# Fitting a minibinder to a SirB1 N-terminal domain

How can a small helical protein grip a surface that mixes charge with grease? The target, a SirB1 N-terminal domain-containing protein from Solirubrobacter, presents acidic and basic side chains beside hydrophobic ones. A binder must cover nonpolar surface without stranding charges away from water.

Target sequence: MSGCPAHAELALSVAYDLGCALDGTDAALAALAAELAPGDPFDELEAVRALCGTFGRGPALLLPDVLRSRAGDPAGVALAVAAAARRAGLGIDVVGHDDTLLLAHPDTPLVVEAGGRILDGRTLGVDLEWRCAHETAATILDRISGRAERTGDLALATAARALTLTLPLEDDSRDYRVREHARLLSRLN

Starting binder, 67 residues: DEERESSFKEAAEIISELDKKDDLSEEERRALSTLKSAYELAKRSPSPYVIEYFRRALNKIKKPLKK

Structure prediction before any mutation:
């Protein structure tokens, strides 16, 4: 996987394109990163687990909203903490399955859930894959689109889906998203 | 074997003792929460990585924490 931007960079671009104010986001991210320090894999996992545990539950998915409220959807919290970890120089990055995002270190099979729980990734019964910034953004956008559609905000649902089409995703994944975007457009008309 | 069982006993005793207190610092509460989570995971899935994570959590709570 080449040419992938940093998680925070792409997440902020997505938020901006969806109309989210970005004021204060860099400072908030820096404050989160200041709570973390590089170490061995176990210390880094525990640090991100603890940081995840300080976030509340909520619907926020866009990085500025998650940081501003210190709360959000599990996927949004995972993204925010991964961005902070990257800024702080940790080896922590995003793994996932389906629409679930978790935090992991490459030197151990342990993973962190956004609620602040550590799990043994080998016992989850699903295959976990590393998610680059583009794949993570796609997951966030899919969740935004789905939630917006369920609540009747078809404009937001369509806009979020349209943004996924700008991402360099695999052909099968892209075809699905093209069909979903077309479906949403037909509902708007 | 005996070392692991001894560590589990010690963890259970520490958790029981600290759960009774209502004057724990933020750092102490965090360490207790970590130990509880690690203890339950280690009992369910005692892989080498999980046991190491558990031992680290136990060691941190056994050492005095300064404010």

All structures and binding effects here are computed, and none is measured. Each trial makes one substitution in the reference, the best design so far.

## The binder's second and third helices

Does changing binder glutamate 52 to aspartate cost affinity? The starting design has no reliable pose, so Glu52, on helix 3, has no assignable contacts. Yes, predicted affinity falls. The variant also lacks a reliable pose, leaving no contacts to explain why.

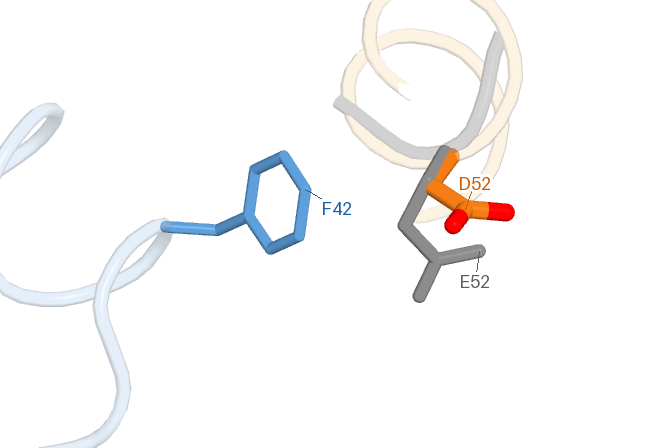
Glutamate 52 to aspartate near target Phe42, with the old side chain gray, the new one orange and target residues blue. Dashes in these pictures mark polar contacts in a single prediction; a bond that most other predictions lack is treated as absent in the text.

If binder threonine 34, on helix 2 and likewise without known contacts, became glutamate, would binding suffer? No, predicted binding improves, and this variant becomes the reference. A credible pose emerges, with Glu34 against target Glu46. The charges match, so the benefit may come from longer reach or from glutamate's greater liking for helices.

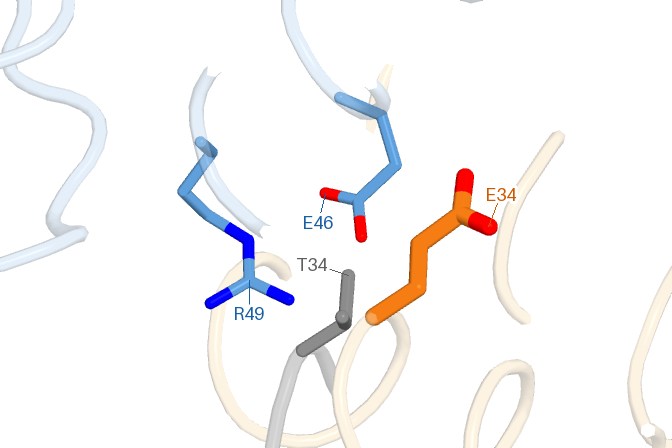
Threonine 34 to glutamate, with target Glu46 and Arg49.

Is changing binder tyrosine 49 to valine favourable? This helix 3 ring rests on target Thr108, Pro109 and Leu110. No, the prediction is unfavourable. The pose becomes uncertain, probably because valine is too small to cover that patch.

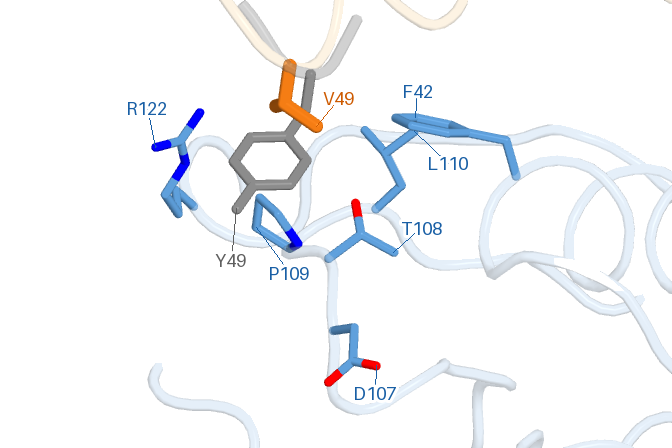
Tyrosine 49 to valine, with target Phe42, Thr108, Pro109 and Leu110.

## Helix 2 beside target Arg49 and Glu46

Good or bad for binding: binder serine 33 to glutamate, where the serine hydrogen-bonds to target Arg49? Very bad, the prediction says. No dependable pose remains. Although glutamate could pair with arginine in principle, this spot seems to need a small polar group.

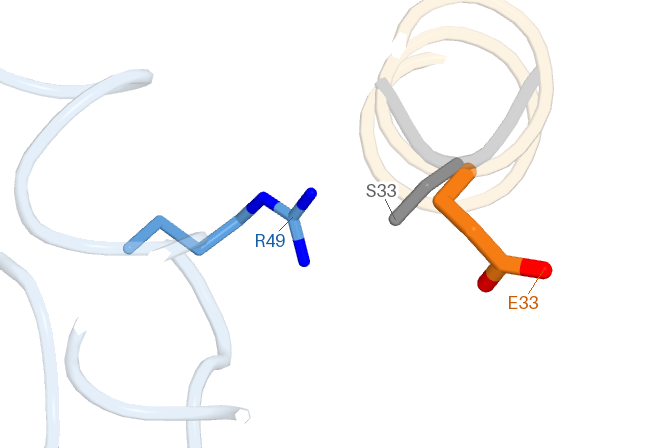
Serine 33 to glutamate near target Arg49, with the variant laid onto the earlier design's pose.

Does changing binder serine 37, which lies against target Arg49, to glycine lose affinity? Yes, the computed loss is large. The binder no longer docks convincingly. Glycine removes the contacting side chain and may also loosen the helix.

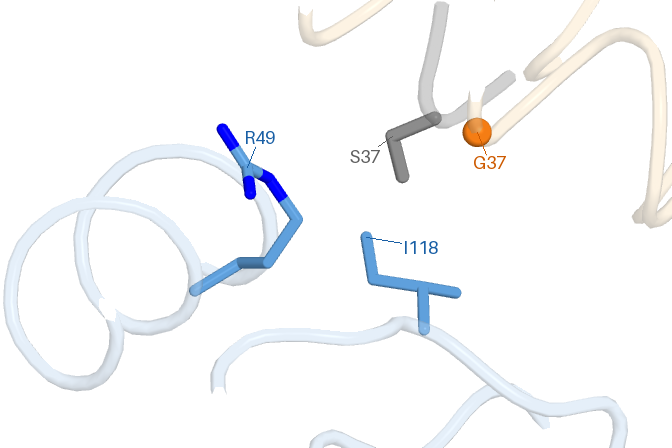
Serine 37 to glycine, with target Arg49 and Ile118.

If binder glutamate 34, pressed against the like-charged target Glu46, became isoleucine, would binding suffer? Yes, predicted binding suffers badly. The pose is unreliable again. Isoleucine, like the original threonine, branches right beside the backbone, a shape that may fit poorly here.

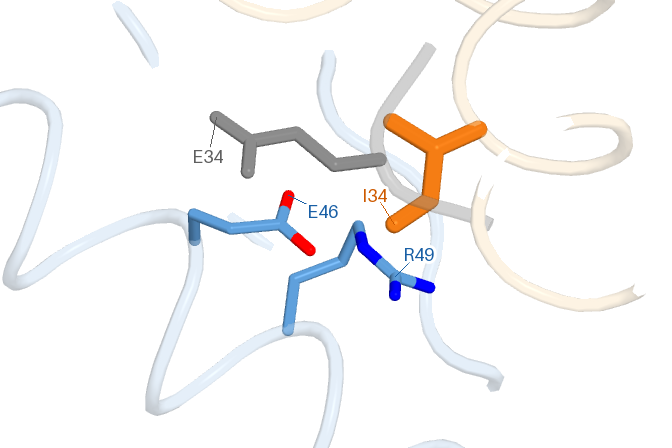
Glutamate 34 to isoleucine, with target Glu46 and Arg49.

## Along the target's strands and helices

Would changing binder valine 50, which sits on helix 3 against target Asp120, to threonine be favourable? Yes, it is predicted to help, and Thr50 joins Glu34 in the reference. It only grazes target Leu110 and Asp120, and binder Ser47 loses its hydrogen bond to Asp120. A polar side chain may be a better neighbour for a carboxylate, but the contacts do not explain the gain.

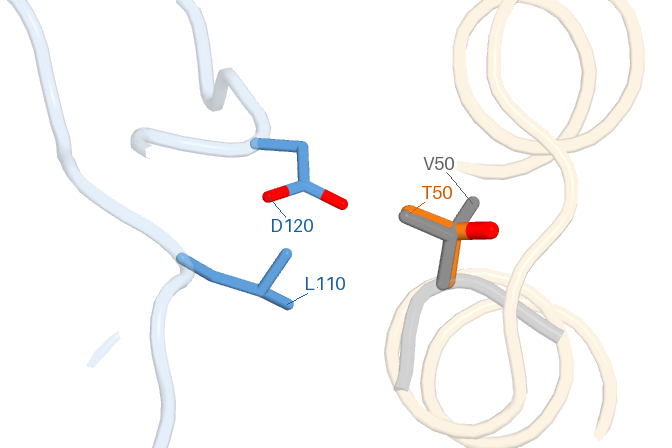
Valine 50 to threonine, with target Leu110 and Asp120.

Is binder tyrosine 49 to threonine good or bad, given the ring's contacts with target Thr108, Pro109 and Leu110? It is predicted to be very bad. Thr49 touches target Phe42, Pro109 and Leu110, and binder Thr50 settles against target Asp120. Those contacts apparently cannot replace a broad aromatic surface.

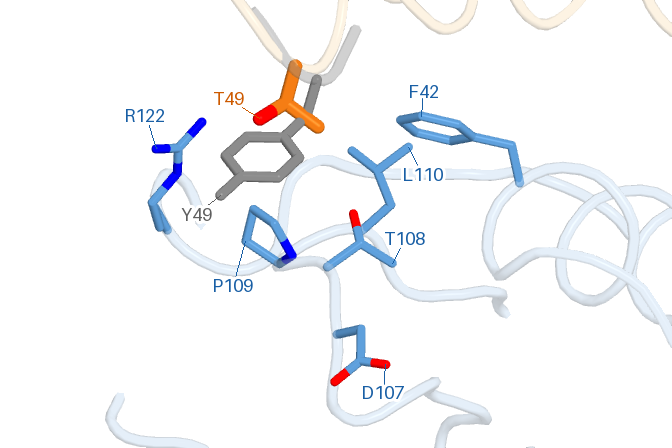
Tyrosine 49 to threonine, with target Phe42, Thr108, Pro109 and Leu110.

Does changing binder serine 33, the hydrogen-bond partner of target Arg49, to tryptophan lose affinity? Yes, modelled affinity drops sharply. The binder has no settled placement. Two very different larger residues have now fared poorly here, suggesting limited room or a need for the hydroxyl.

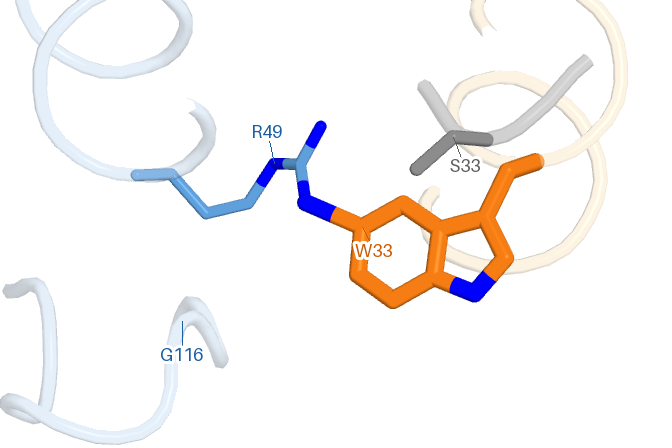
Serine 33 to tryptophan, with target Arg49 and Gly116.

If binder lysine 60 on helix 3 became alanine, would binding suffer? The lysine forms a salt bridge with target Asp43. Yes, binding is expected to be far weaker. Ala60 makes no lasting target contact. Losing a positive charge near this acidic surface is a plausible cause.

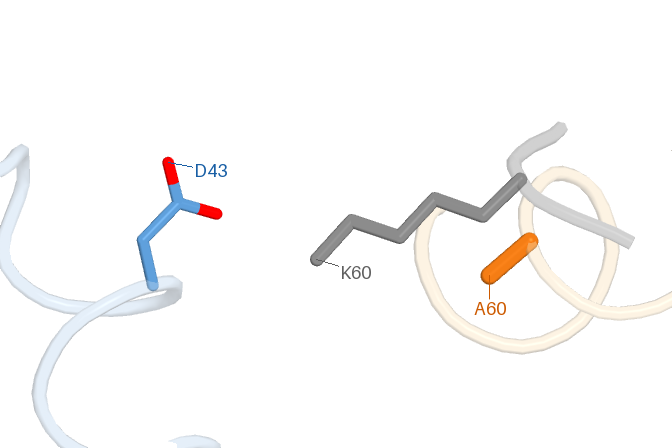
Lysine 60 to alanine, with target Asp43.

Is it favourable to change binder glutamate 34, still against target Glu46, to glutamine? The prediction is neutral, and the reference keeps Glu34. Gln34 touches Glu46 without the repulsion, and binder Tyr53 gains a hydrogen bond to target Arg49. However, binder Ser37 stops leaning on Arg49, and binder Lys60 loses its salt bridge. The gains and losses may cancel.

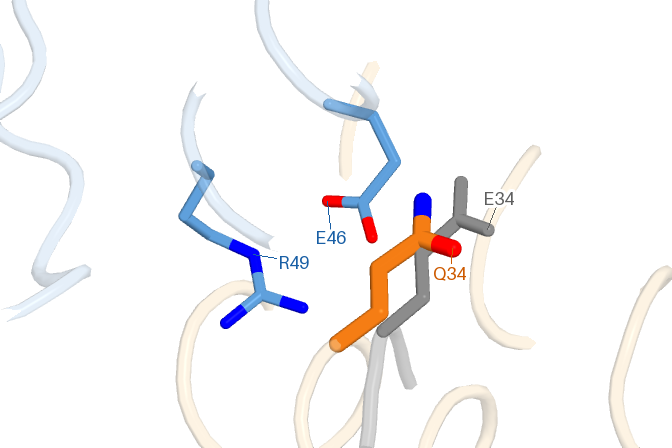
Glutamate 34 to glutamine, with target Glu46 and Arg49.

## The hydrophobic patch and its acidic rim

Good or bad: binder leucine 41 to phenylalanine, where the helix 2 leucine nestles against target Ile118 and Leu119? Very bad for predicted binding. No trustworthy pose survives. Both residues are hydrophobic, so the ring's bulk and rigidity are the likely problem.

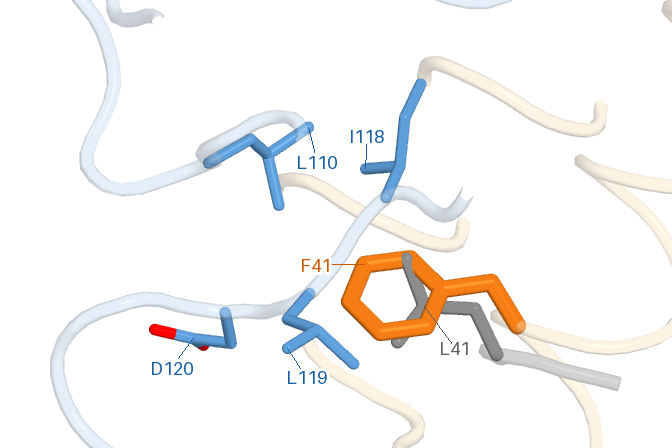
Leucine 41 to phenylalanine, with target Leu110, Ile118, Leu119 and Asp120.

Does changing binder lysine 60, which pairs with target Asp43, to tyrosine lose affinity? Yes, the predicted loss is severe. The docking becomes uncertain. Tyrosine, like alanine, removes the charge. Since the Gln34 variant loses the salt bridge without net harm, lysine's overall charge may matter more than that particular pairing.

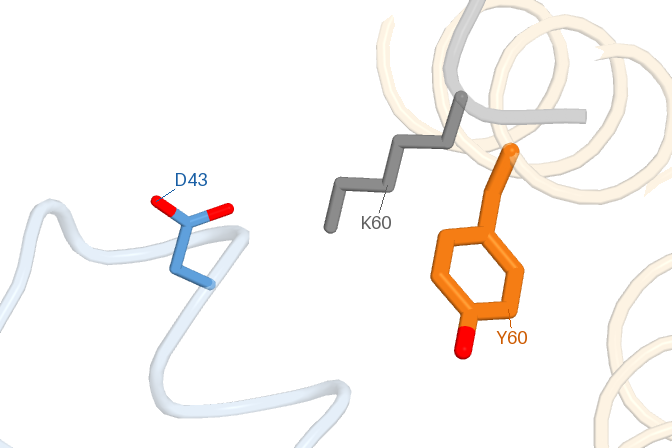
Lysine 60 to tyrosine, with target Asp43.

If binder tyrosine 49, lying across target Thr108, Pro109 and Leu110, became serine, would binding suffer? Yes, computed binding is much weaker. The pose cannot be assigned reliably. Serine keeps a hydroxyl, so together with valine and threonine it points to the ring as the important part.

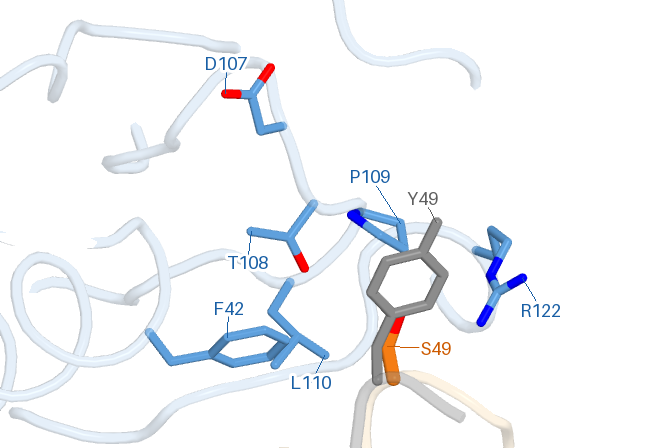
Tyrosine 49 to serine, with target Phe42, Thr108, Pro109 and Leu110.

Would changing binder glutamate 52, which now rests on target Phe42, to alanine be favourable? No, the prediction is strongly unfavourable. The binder loses its defined placement. Alanine and aspartate are both shorter, so the length needed to reach Phe42 may be what counts.

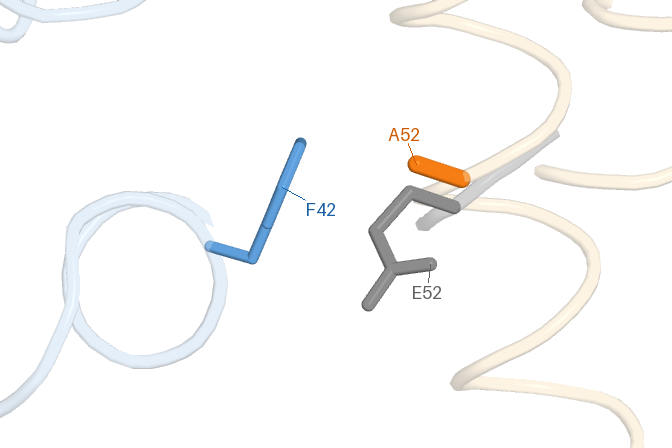
Glutamate 52 to alanine, with target Phe42.

Is binder glutamate 34 to tyrosine good or bad, at the spot that meets target Glu46? Very good for predicted binding, and the variant becomes the reference. Tyr34 lies against Glu46, binder Ser37 gains a hydrogen bond to target Arg49, and the binder's Lys60 salt bridge disappears. Removing the charge is not enough, as glutamine shows, so the ring's broad surface probably contributes.

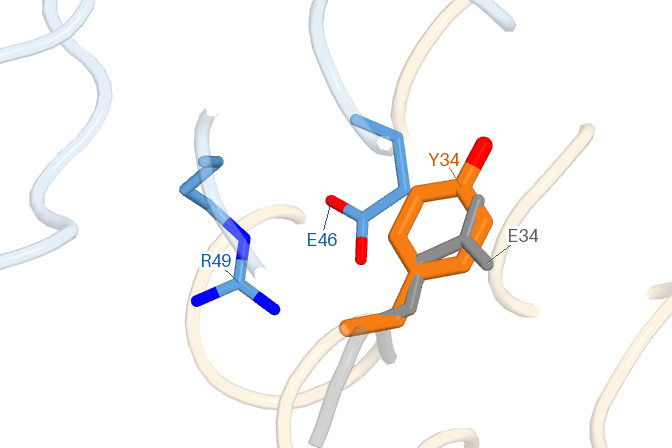
Glutamate 34 to tyrosine, with target Glu46 and Arg49.

## What this surface asks of a binder

The best design carries two substitutions, threonine 34 to tyrosine and valine 50 to threonine. It is predicted to bind far better than the start, with a confidently modelled interface.

Final binder: DEERESSFKEAAEIISELDKKDDLSEEERRALSYLKSAYELAKRSPSPYTIEYFRRALNKIKKPLKK

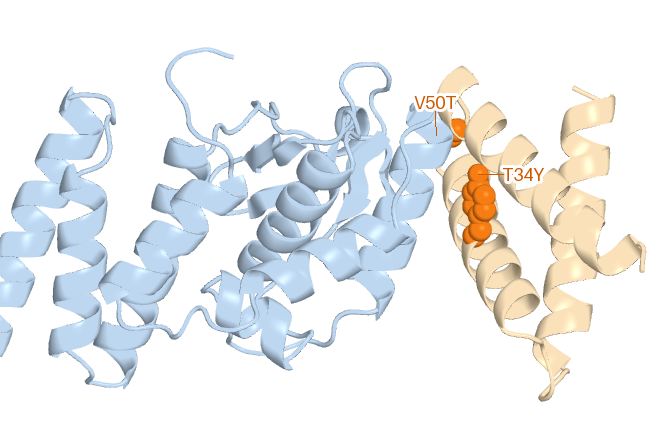
The final complex, with the target pale blue, the binder pale orange and the substituted side chains, Tyr34 and Thr50, as orange spheres.

On binder helix 2, the predictions favour small hydroxyls at 33 and 37 for hydrogen bonds to target Arg49, tyrosine at 34 against target Glu46, and leucine at 41 against target Ile118 and Leu119.

On helix 3, they favour tyrosine at 49 to cover target Phe42, Thr108, Pro109 and Leu110, threonine over valine at 50, and glutamate's reach at 52. Lysine is preferred at 60, although its salt bridge is absent from the final model.

Three untested binder residues also carry the modelled interface. Tyr53 touches target Phe42, Leu110 and Ile118, and both contacts and hydrogen-bonds to Glu46. Arg56 rests on target Phe42 and forms salt bridges with Asp40 and Asp43. Ser47, in a loop, hydrogen-bonds to target Arg122.

The predictions argue against larger side chains at binder positions 33 and 41, branching beside the backbone at 34, glycine at 37, smaller side chains at 49 and 52, and removing the positive charge at 60.